The target was an acyl-CoA thioesterase from Bdellovibrionota, or possibly one domain of it: MDKLKSAQKYEYEIQIKENHLDTFGHVNNAVYLQLCEEARWEIITENGFGIQEIQQLGIGPVILEVNIKFQKELKLREKIKISTQCIAIRGKVLEIQHEIMNEKNEICSIALFTIGIFDTKKRKIISPIPLWYKSIGVEIEEY

The starting binder was a nanobody of 113 residues: EVQLVESGGGVVQPGGSLRLSCVASRIDISGDYMAWYRQTPGNQRDWLATINDDGDTRYADSVKGRFTVSRDNAKNTVYLQMNSLRPEDTALYYCRDLTYDYWGQGTLVTVSS

Predicted complex (target, then binder):
Amino acid sequence: MDKLKSAQKYEYEIQIKENHLDTFGHVNNAVYLQLCEEARWEIITENGFGIQEIQQLGIGPVILEVNIKFQKELKLREKIKISTQCIAIRGKVLEIQHEIMNEKNEICSIALFTIGIFDTKKRKIISPIPLWYKSIGVEIEEY
Amino acid sequence: EVQLVESGGGVVQPGGSLRLSCVASRIDISGDYMAWYRQTPGNQRDWLATINDDGDTRYADSVKGRFTVSRDNAKNTVYLQMNSLRPEDTALYYCRDLTYDYWGQGTLVTVSS
Repeated sequence: MDKLKSAQKYEYEIQIKENHLDTFGHVNNAVYLQLCEEARWEIITENGFGIQEIQQLGIGPVILEVNIKFQKELKLREKIKISTQCIAIRGKVLEIQHEIMNEKNEICSIALFTIGIFDTKKRKIISPIPLWYKSIGVEIEEY
Repeated sequence: EVQLVESGGGVVQPGGSLRLSCVASRIDISGDYMAWYRQTPGNQRDWLATINDDGDTRYADSVKGRFTVSRDNAKNTVYLQMNSLRPEDTALYYCRDLTYDYWGQGTLVTVSS
């Protein structure tokens, strides 16, 4: 059973700049994933599970699967918004959705990430700890 | 309220040893990742060691080989064994529950002749 009780929705704003463009002047498809990653790092770092905590704990998030849809092009110098929200818990992994919106609040891309927590000493995906849930704004059902 | 209480600090000569304890109350730490930090006046807290729920450990380079973190879950307690102490180890030592982000109040260790 999915034990997700509620999940906070976060927004991250960033401007599309020249370093996001390929040689034809378009935002490269891989850059969409980089922008989503940047948004997730801002959230977990602000919420106390940034790179220092990951290194000290010896555990951290790993991406297991991504599904991404491209609906509208992102334009140079456009100030975009990236939303982030966990939408499901599937056993040991979280499904985290990003919506990338342009200045008109039109959805330009939807990405669904399947993310687990890897412990480098145990060398496996482990059950999420409360710090991970808190860091991504997740509240779970309790028995 | 949740409390982490450090003890075992004191004055010791260079080359000596101390064992610090961190006893938790109102929280069961047996499933948690626990850590030790230290702080000197005017500086941020420095990470020293972490122990996970299976007893796996990690150490900062500055203390590796001299300090040992351990746990006794039956006593809800984490320990820091400090050997070969040096004057630069003089600091306020803190226990932290990394899983829930709780801190103790600290115990003072002074290494001097």

The site comprised two parts of the target, a largely helical stretch from E53 to I59 and a run from D119 to K134 that included a lysine-bearing loop. The binder's framework residues Y37 and W47 met target Q56, while its CDR1 residue Y33 lay against target L57 and I59 and hydrogen-bonded to D119. CDR2 faced target K121 and K122, and the CDR3 residues L98 and Y100 rested on target L57 and P130, respectively.

Residues are numbered sequentially along each chain rather than by an antibody scheme. All structures and outcomes were computed, and none was confirmed by experiment.

## D54S

For this binder, D54S was predicted to be binding-neutral. In CDR2, D54 had packed against target K122 and formed a salt bridge with it, whereas serine only grazed the lysine. Binder R58 also traded its contacts with target T120 and K121 for a hydrogen bond to the Q55 backbone. The salt bridge appeared dispensable, and the starting design remained the current lead.

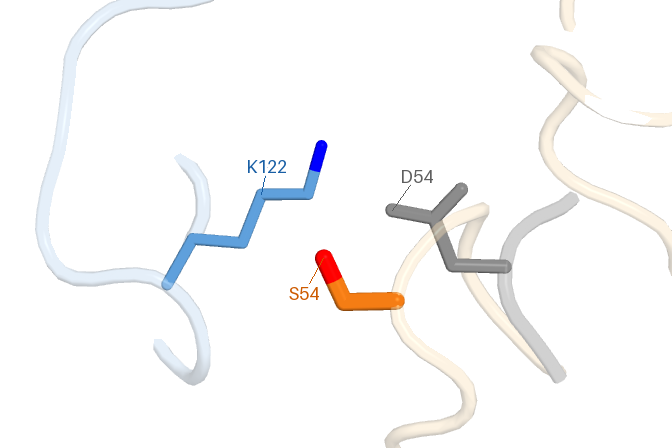
D54S beside target K122, with the old side chain in gray, the new one in orange and target residues in blue. The close-ups each come from a single predicted structure, whose polar contacts are dashed; the discussion ignores those that don't recur across predictions.

## Y33D

The Y33D variant showed a large loss in predicted binding relative to the current lead. Tyrosine had offered a ring to target L57 and I59 and a hydrogen bond to D119. With aspartate, the complex could not be modelled reliably, plausibly because a short, negative side chain suited neither the nonpolar surface nor the acidic partner.

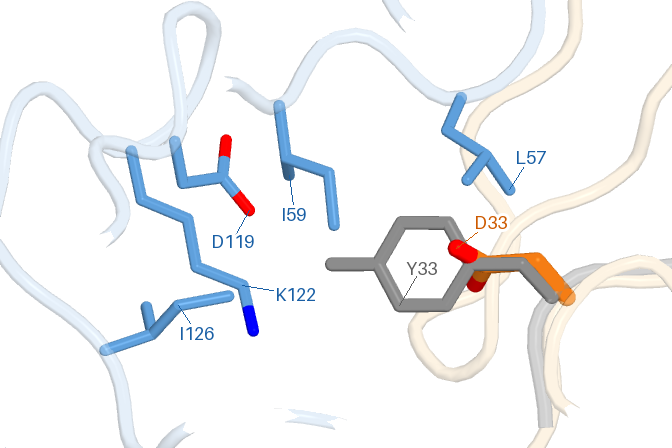
Y33D with target L57, I59, D119, K122 and I126.

## T57Y

Carrying T57Y, the binder formed a predicted interaction that roughly matched that of the current lead. Threonine and tyrosine at this CDR2 position both merely brushed target K121. The larger ring found nothing new to pack against, and the change was not kept.

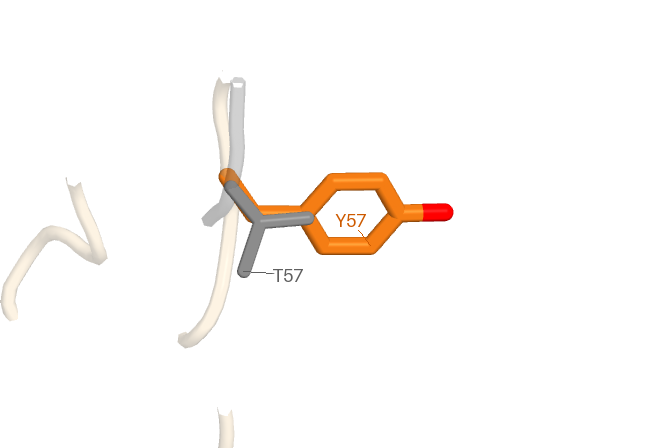
T57Y, with no target residue close enough to be drawn.

## N52F

For N52F, the computed verdict was a loss. The CDR2 asparagine had lain at the edge of target D119, K121 and K122, and phenylalanine left the binder without a dependable pose. A nonpolar ring may have been a poor substitute for a small amide among these charged residues.

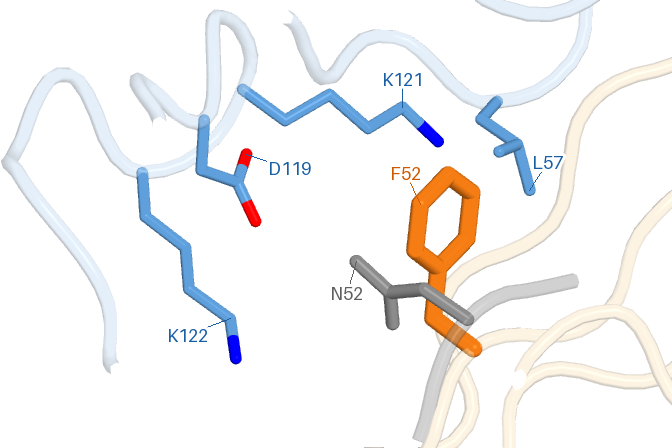
N52F with target L57, D119, K121 and K122.

## T99S/Y100I

Together, T99S/Y100I helped predicted binding, and this variant became the current lead. In CDR3, serine kept the threonine's light contact with target I129 and P130 but no longer reached L131. Isoleucine touched target P130 less than tyrosine had, and binder D54 lost its salt bridge to target K122. These thinner contacts did not explain the gain.

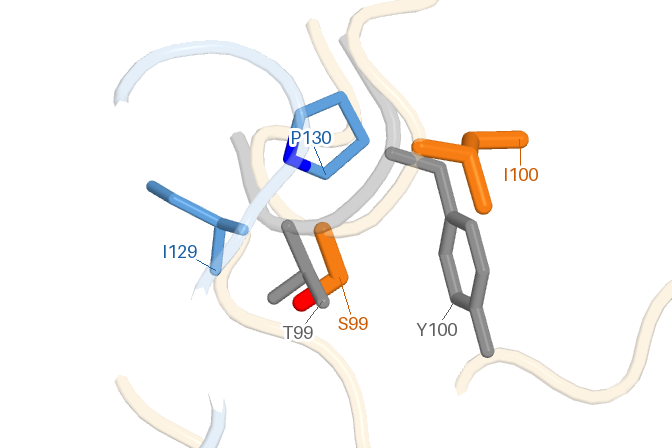
T99S/Y100I with target I129 and P130, the old binder laid onto the new pose.

## S99D

When S99D was examined, the result was weaker predicted binding than for the current lead. Aspartate skimmed target I129 and P130 as serine had, and binder T50 gained a hydrogen bond to the target Q56 backbone. The loss may have reflected the cost of placing a charge beside nonpolar side chains.

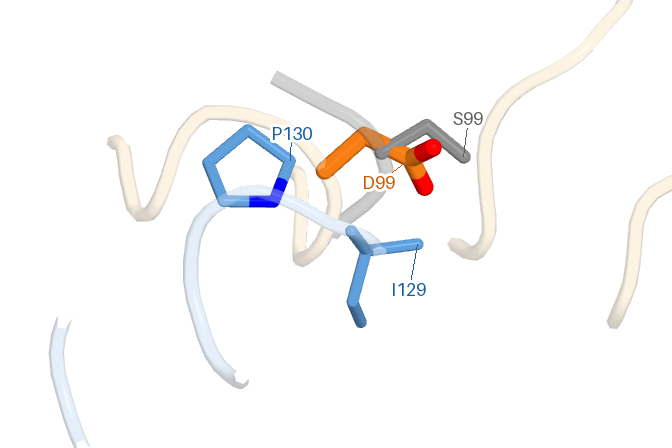
S99D with target I129 and P130.

## Y33D with the altered CDR3

Carrying Y33D, the binder was predicted to interact far more weakly than the current lead. In this background, Y33 had packed on target I59, D119 and I126 while hydrogen-bonding to D119. Aspartate again gave no credible pose, suggesting that the need for tyrosine's ring or hydroxyl had persisted.

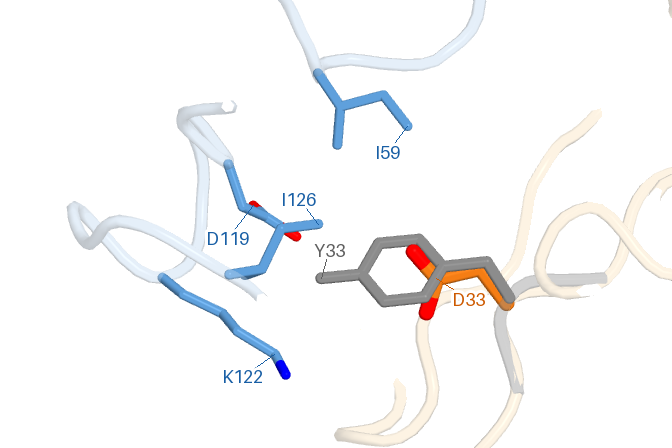
Y33D with target I59, D119, K122 and I126, the variant laid onto the earlier design's pose.

## S99T

The computed verdict on S99T was neutral, and serine stayed. Both small, hydroxyl-bearing residues made only glancing contact with target I129 and P130. Because this reversal left I100 in place, it pointed to Y100I as the likely source of the earlier gain.

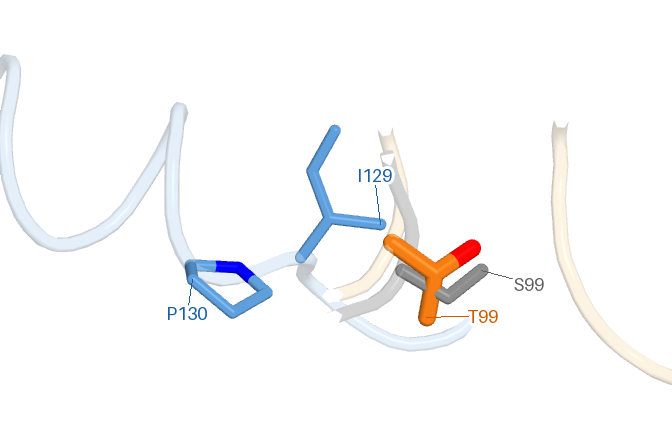
S99T with target I129 and P130.

## Y33F/R58I

The pair Y33F/R58I greatly hindered predicted binding, and no trustworthy pose emerged. Phenylalanine lacked the hydroxyl that had bonded to target D119. In CDR2, isoleucine replaced an arginine that had packed on target G58 and K121 and hydrogen-bonded to T120. Each change removed a polar contact, but their effects could not be separated.

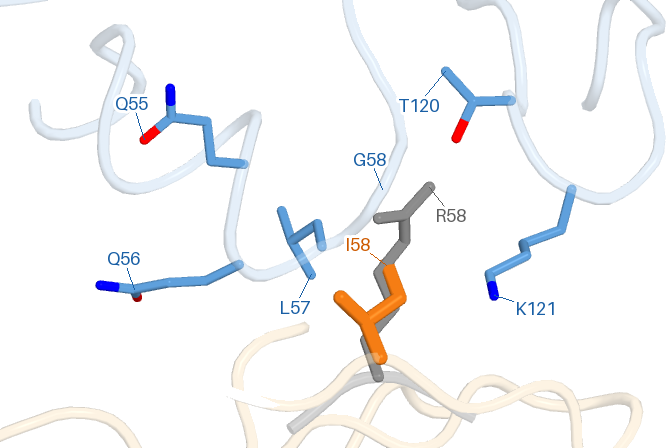
The R58I change with target Q55, Q56, L57, G58, T120 and K121.

## D101W

Modelled binding of the D101W variant fell far below that of the current lead. The CDR3 aspartate had formed a salt bridge with target K134, and with tryptophan the binder could not be placed with confidence. The added bulk, the missing charge or an altered loop shape could each have contributed.

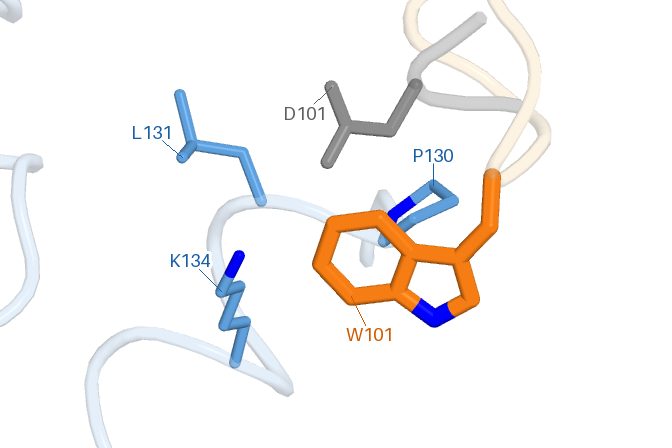
D101W with target P130, L131 and K134.

## L98F

Carrying L98F, the binder formed a far stronger predicted interaction and became the current lead. Leucine had packed only on target L57, whereas phenylalanine reached E53, Q56, L57 and L131. The broad ring apparently filled the space between the two parts of the site.

Nearby, binder Y33 shifted its packing from target I126 to L57, and binder Y37 and T50 regained hydrogen bonds to target Q56. One side chain thus seemed to settle several neighbors.

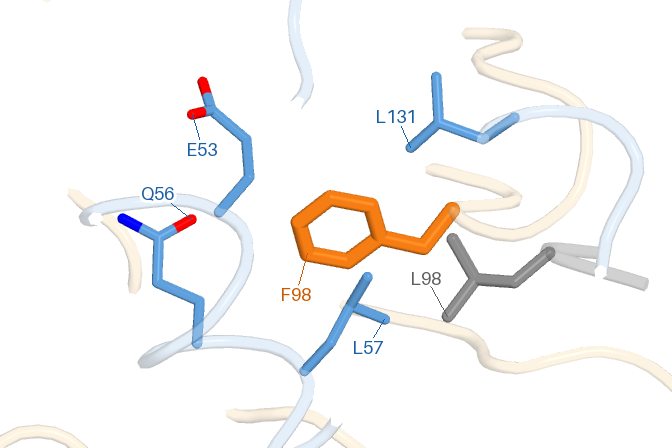
L98F with target E53, Q56, L57 and L131.

## R58N

For R58N, the computed verdict was a loss. Asparagine hydrogen-bonded to the backbone of target Q55 but gave up arginine's packing on G58 and K121 and its bond to T120. The shorter side chain probably could not span the same distance.

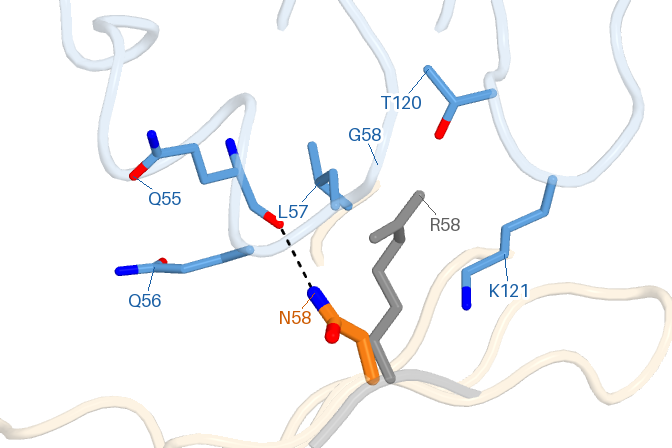
R58N with target Q55, Q56, L57, G58, T120 and K121.

## N52A

N52A severely hindered predicted binding. Asparagine had only lightly touched target D119, K121 and K122, and alanine made no lasting contact. Binder D54 and F98 lost their packing on target K122 and Q56, respectively, while binder S99 moved from target I129 to P130. Since both a larger and a smaller nonpolar residue had fared worse, the amide may have helped hold CDR2 in position.

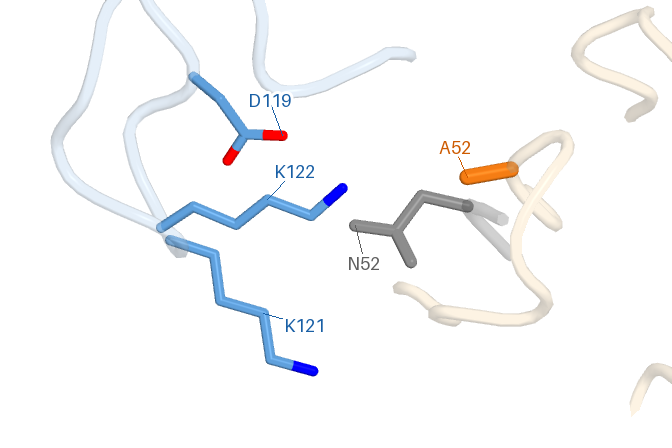
N52A with target D119, K121 and K122.

## R58D/F98L

The R58D/F98L variant showed a large loss in predicted binding. Aspartate still packed on target K121 but lost G58 and T120, and leucine retreated to target L57 alone. Binder Y33 and T50 also lost their packing on that residue. Undoing L98F was expected to be costly by itself, so the share owed to R58D remained unknown.

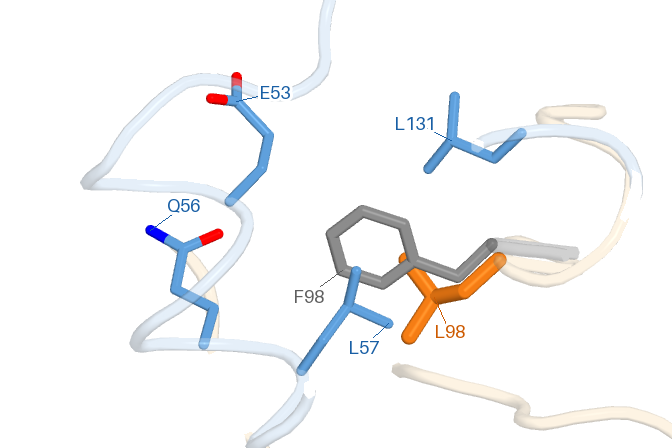
The F98L change with target E53, Q56, L57 and L131.

## F98Y/I100T

With F98Y/I100T, the modelled interaction was weaker than that of the current lead. Tyrosine kept only target L57 among phenylalanine's four partners, and threonine lost isoleucine's packing on P130. Binder S99 and D101 also gave up a backbone hydrogen bond and packing, respectively, with target L131. CDR3 seemed to have loosened, though either added hydroxyl could have been responsible.

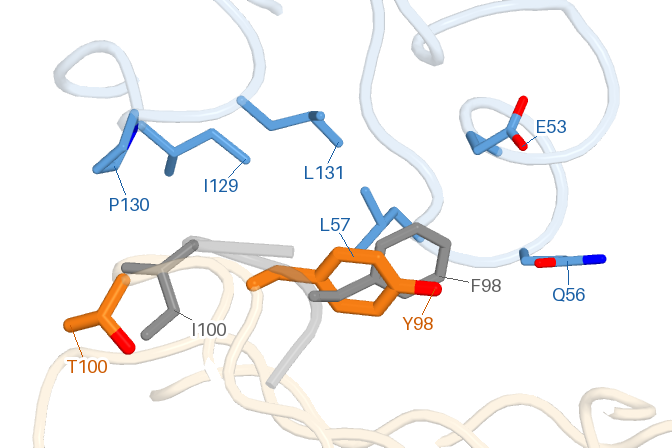
F98Y/I100T with target E53, Q56, L57, I129, P130 and L131.

## F98I

The computed verdict on F98I was a large loss. Like leucine, isoleucine packed only on target L57. Binder Y33 slipped from target L57 toward I126, and binder Y37 lost its hydrogen bond to target Q56. Hydrophobicity alone appeared insufficient without the reach and flat shape of phenylalanine.

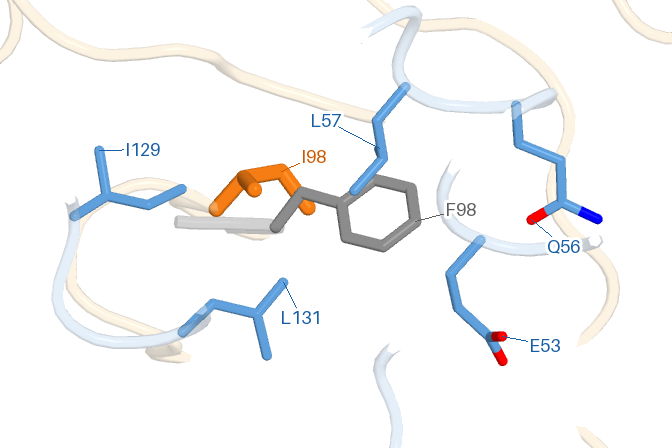
F98I with target E53, Q56, L57, I129 and L131.

## I100W

I100W helped predicted binding and gave a new current lead. Both residues packed on target P130, but the indole may have covered it better, as aromatic faces often stack well on proline. Tyrosine's earlier showing cautioned that not every ring would do. The gain came although binder T50 lost its packing on target L57 and binder D101 lost its salt bridge to target K134, so that bridge was apparently not essential.

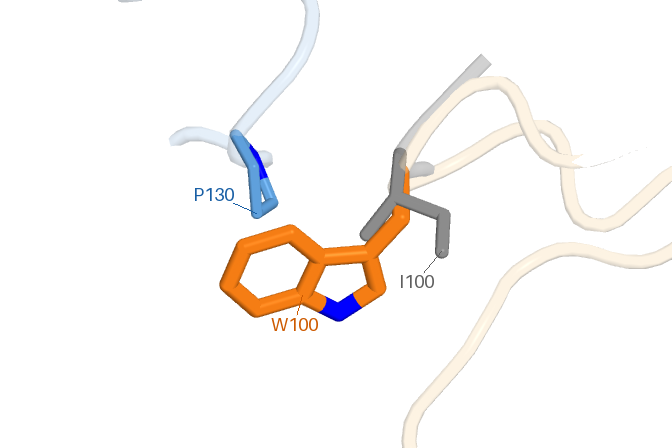
I100W with target P130.

## F98Y/W100F

For F98Y/W100F, the result was a large loss in predicted binding relative to the current lead. Tyrosine hydrogen-bonded to target Q56 and kept L57, but no longer packed on E53 or L131. Phenylalanine still rested on target P130. Binder S99 and D101 again lost their hold on target L131, as in the other variant containing F98Y. This recurrence cast suspicion on the tyrosine, although it was never tested alone.

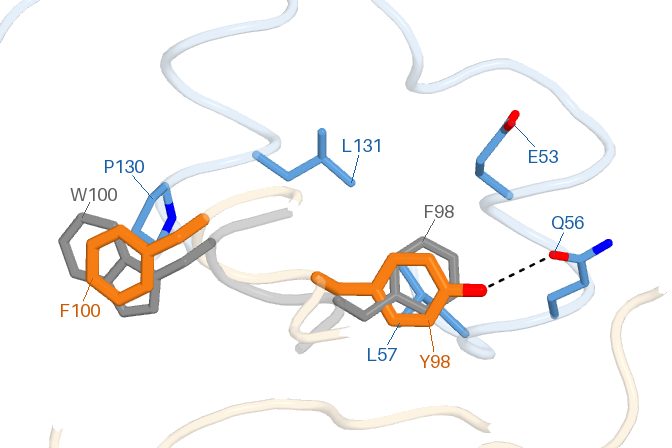
F98Y/W100F with target E53, Q56, L57, P130 and L131.

## The complex as a whole

The best design overall carried L98F/T99S/Y100W: EVQLVESGGGVVQPGGSLRLSCVASRIDISGDYMAWYRQTPGNQRDWLATINDDGDTRYADSVKGRFTVSRDNAKNTVYLQMNSLRPEDTALYYCRDFSWDYWGQGTLVTVSS

Its interface was modelled with confidence, and its predicted binding was far better than that of the starting nanobody. All the retained changes lay in CDR3.

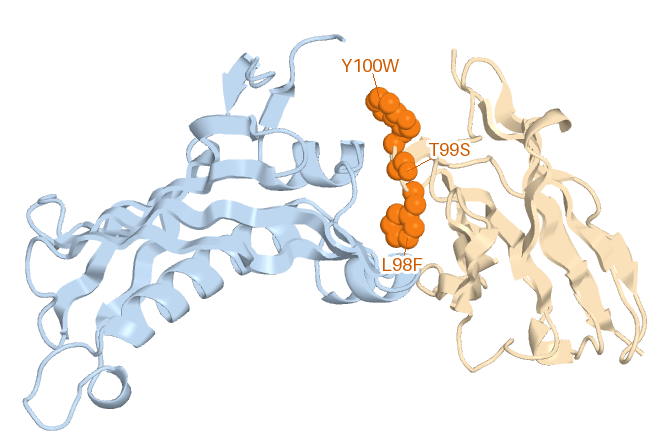
The final complex, with the target in pale blue, the binder in pale orange and side chains that differ from the start as orange spheres.

The predictions favored a binder whose CDR3 covered the target's nonpolar surface. Phenylalanine at binder position 98 linked target E53, Q56 and L57 with L131, and tryptophan was preferred at position 100, over target P130. Between them, a small uncharged serine or threonine suited position 99, whose backbone hydrogen-bonded to target L131 in the final model.

Outside CDR3, the predictions favored keeping binder Y33 for its packing and its bond to target D119, the long R58 for its reach to target T120, and the small polar N52 despite its sparse contacts. Binder Y37, W47 and T50 held target Q56 but were never varied. Binder positions 54 and 57 each tolerated the substitution tried.

The changes to avoid, by the same predictions, were aspartate at binder positions 33 or 99, alanine or phenylalanine at 52, asparagine at 58, tryptophan at 101, and leucine, isoleucine or probably tyrosine at 98. Well-fitted packing appeared to matter more on this target than the salt bridges to its K122 and K134.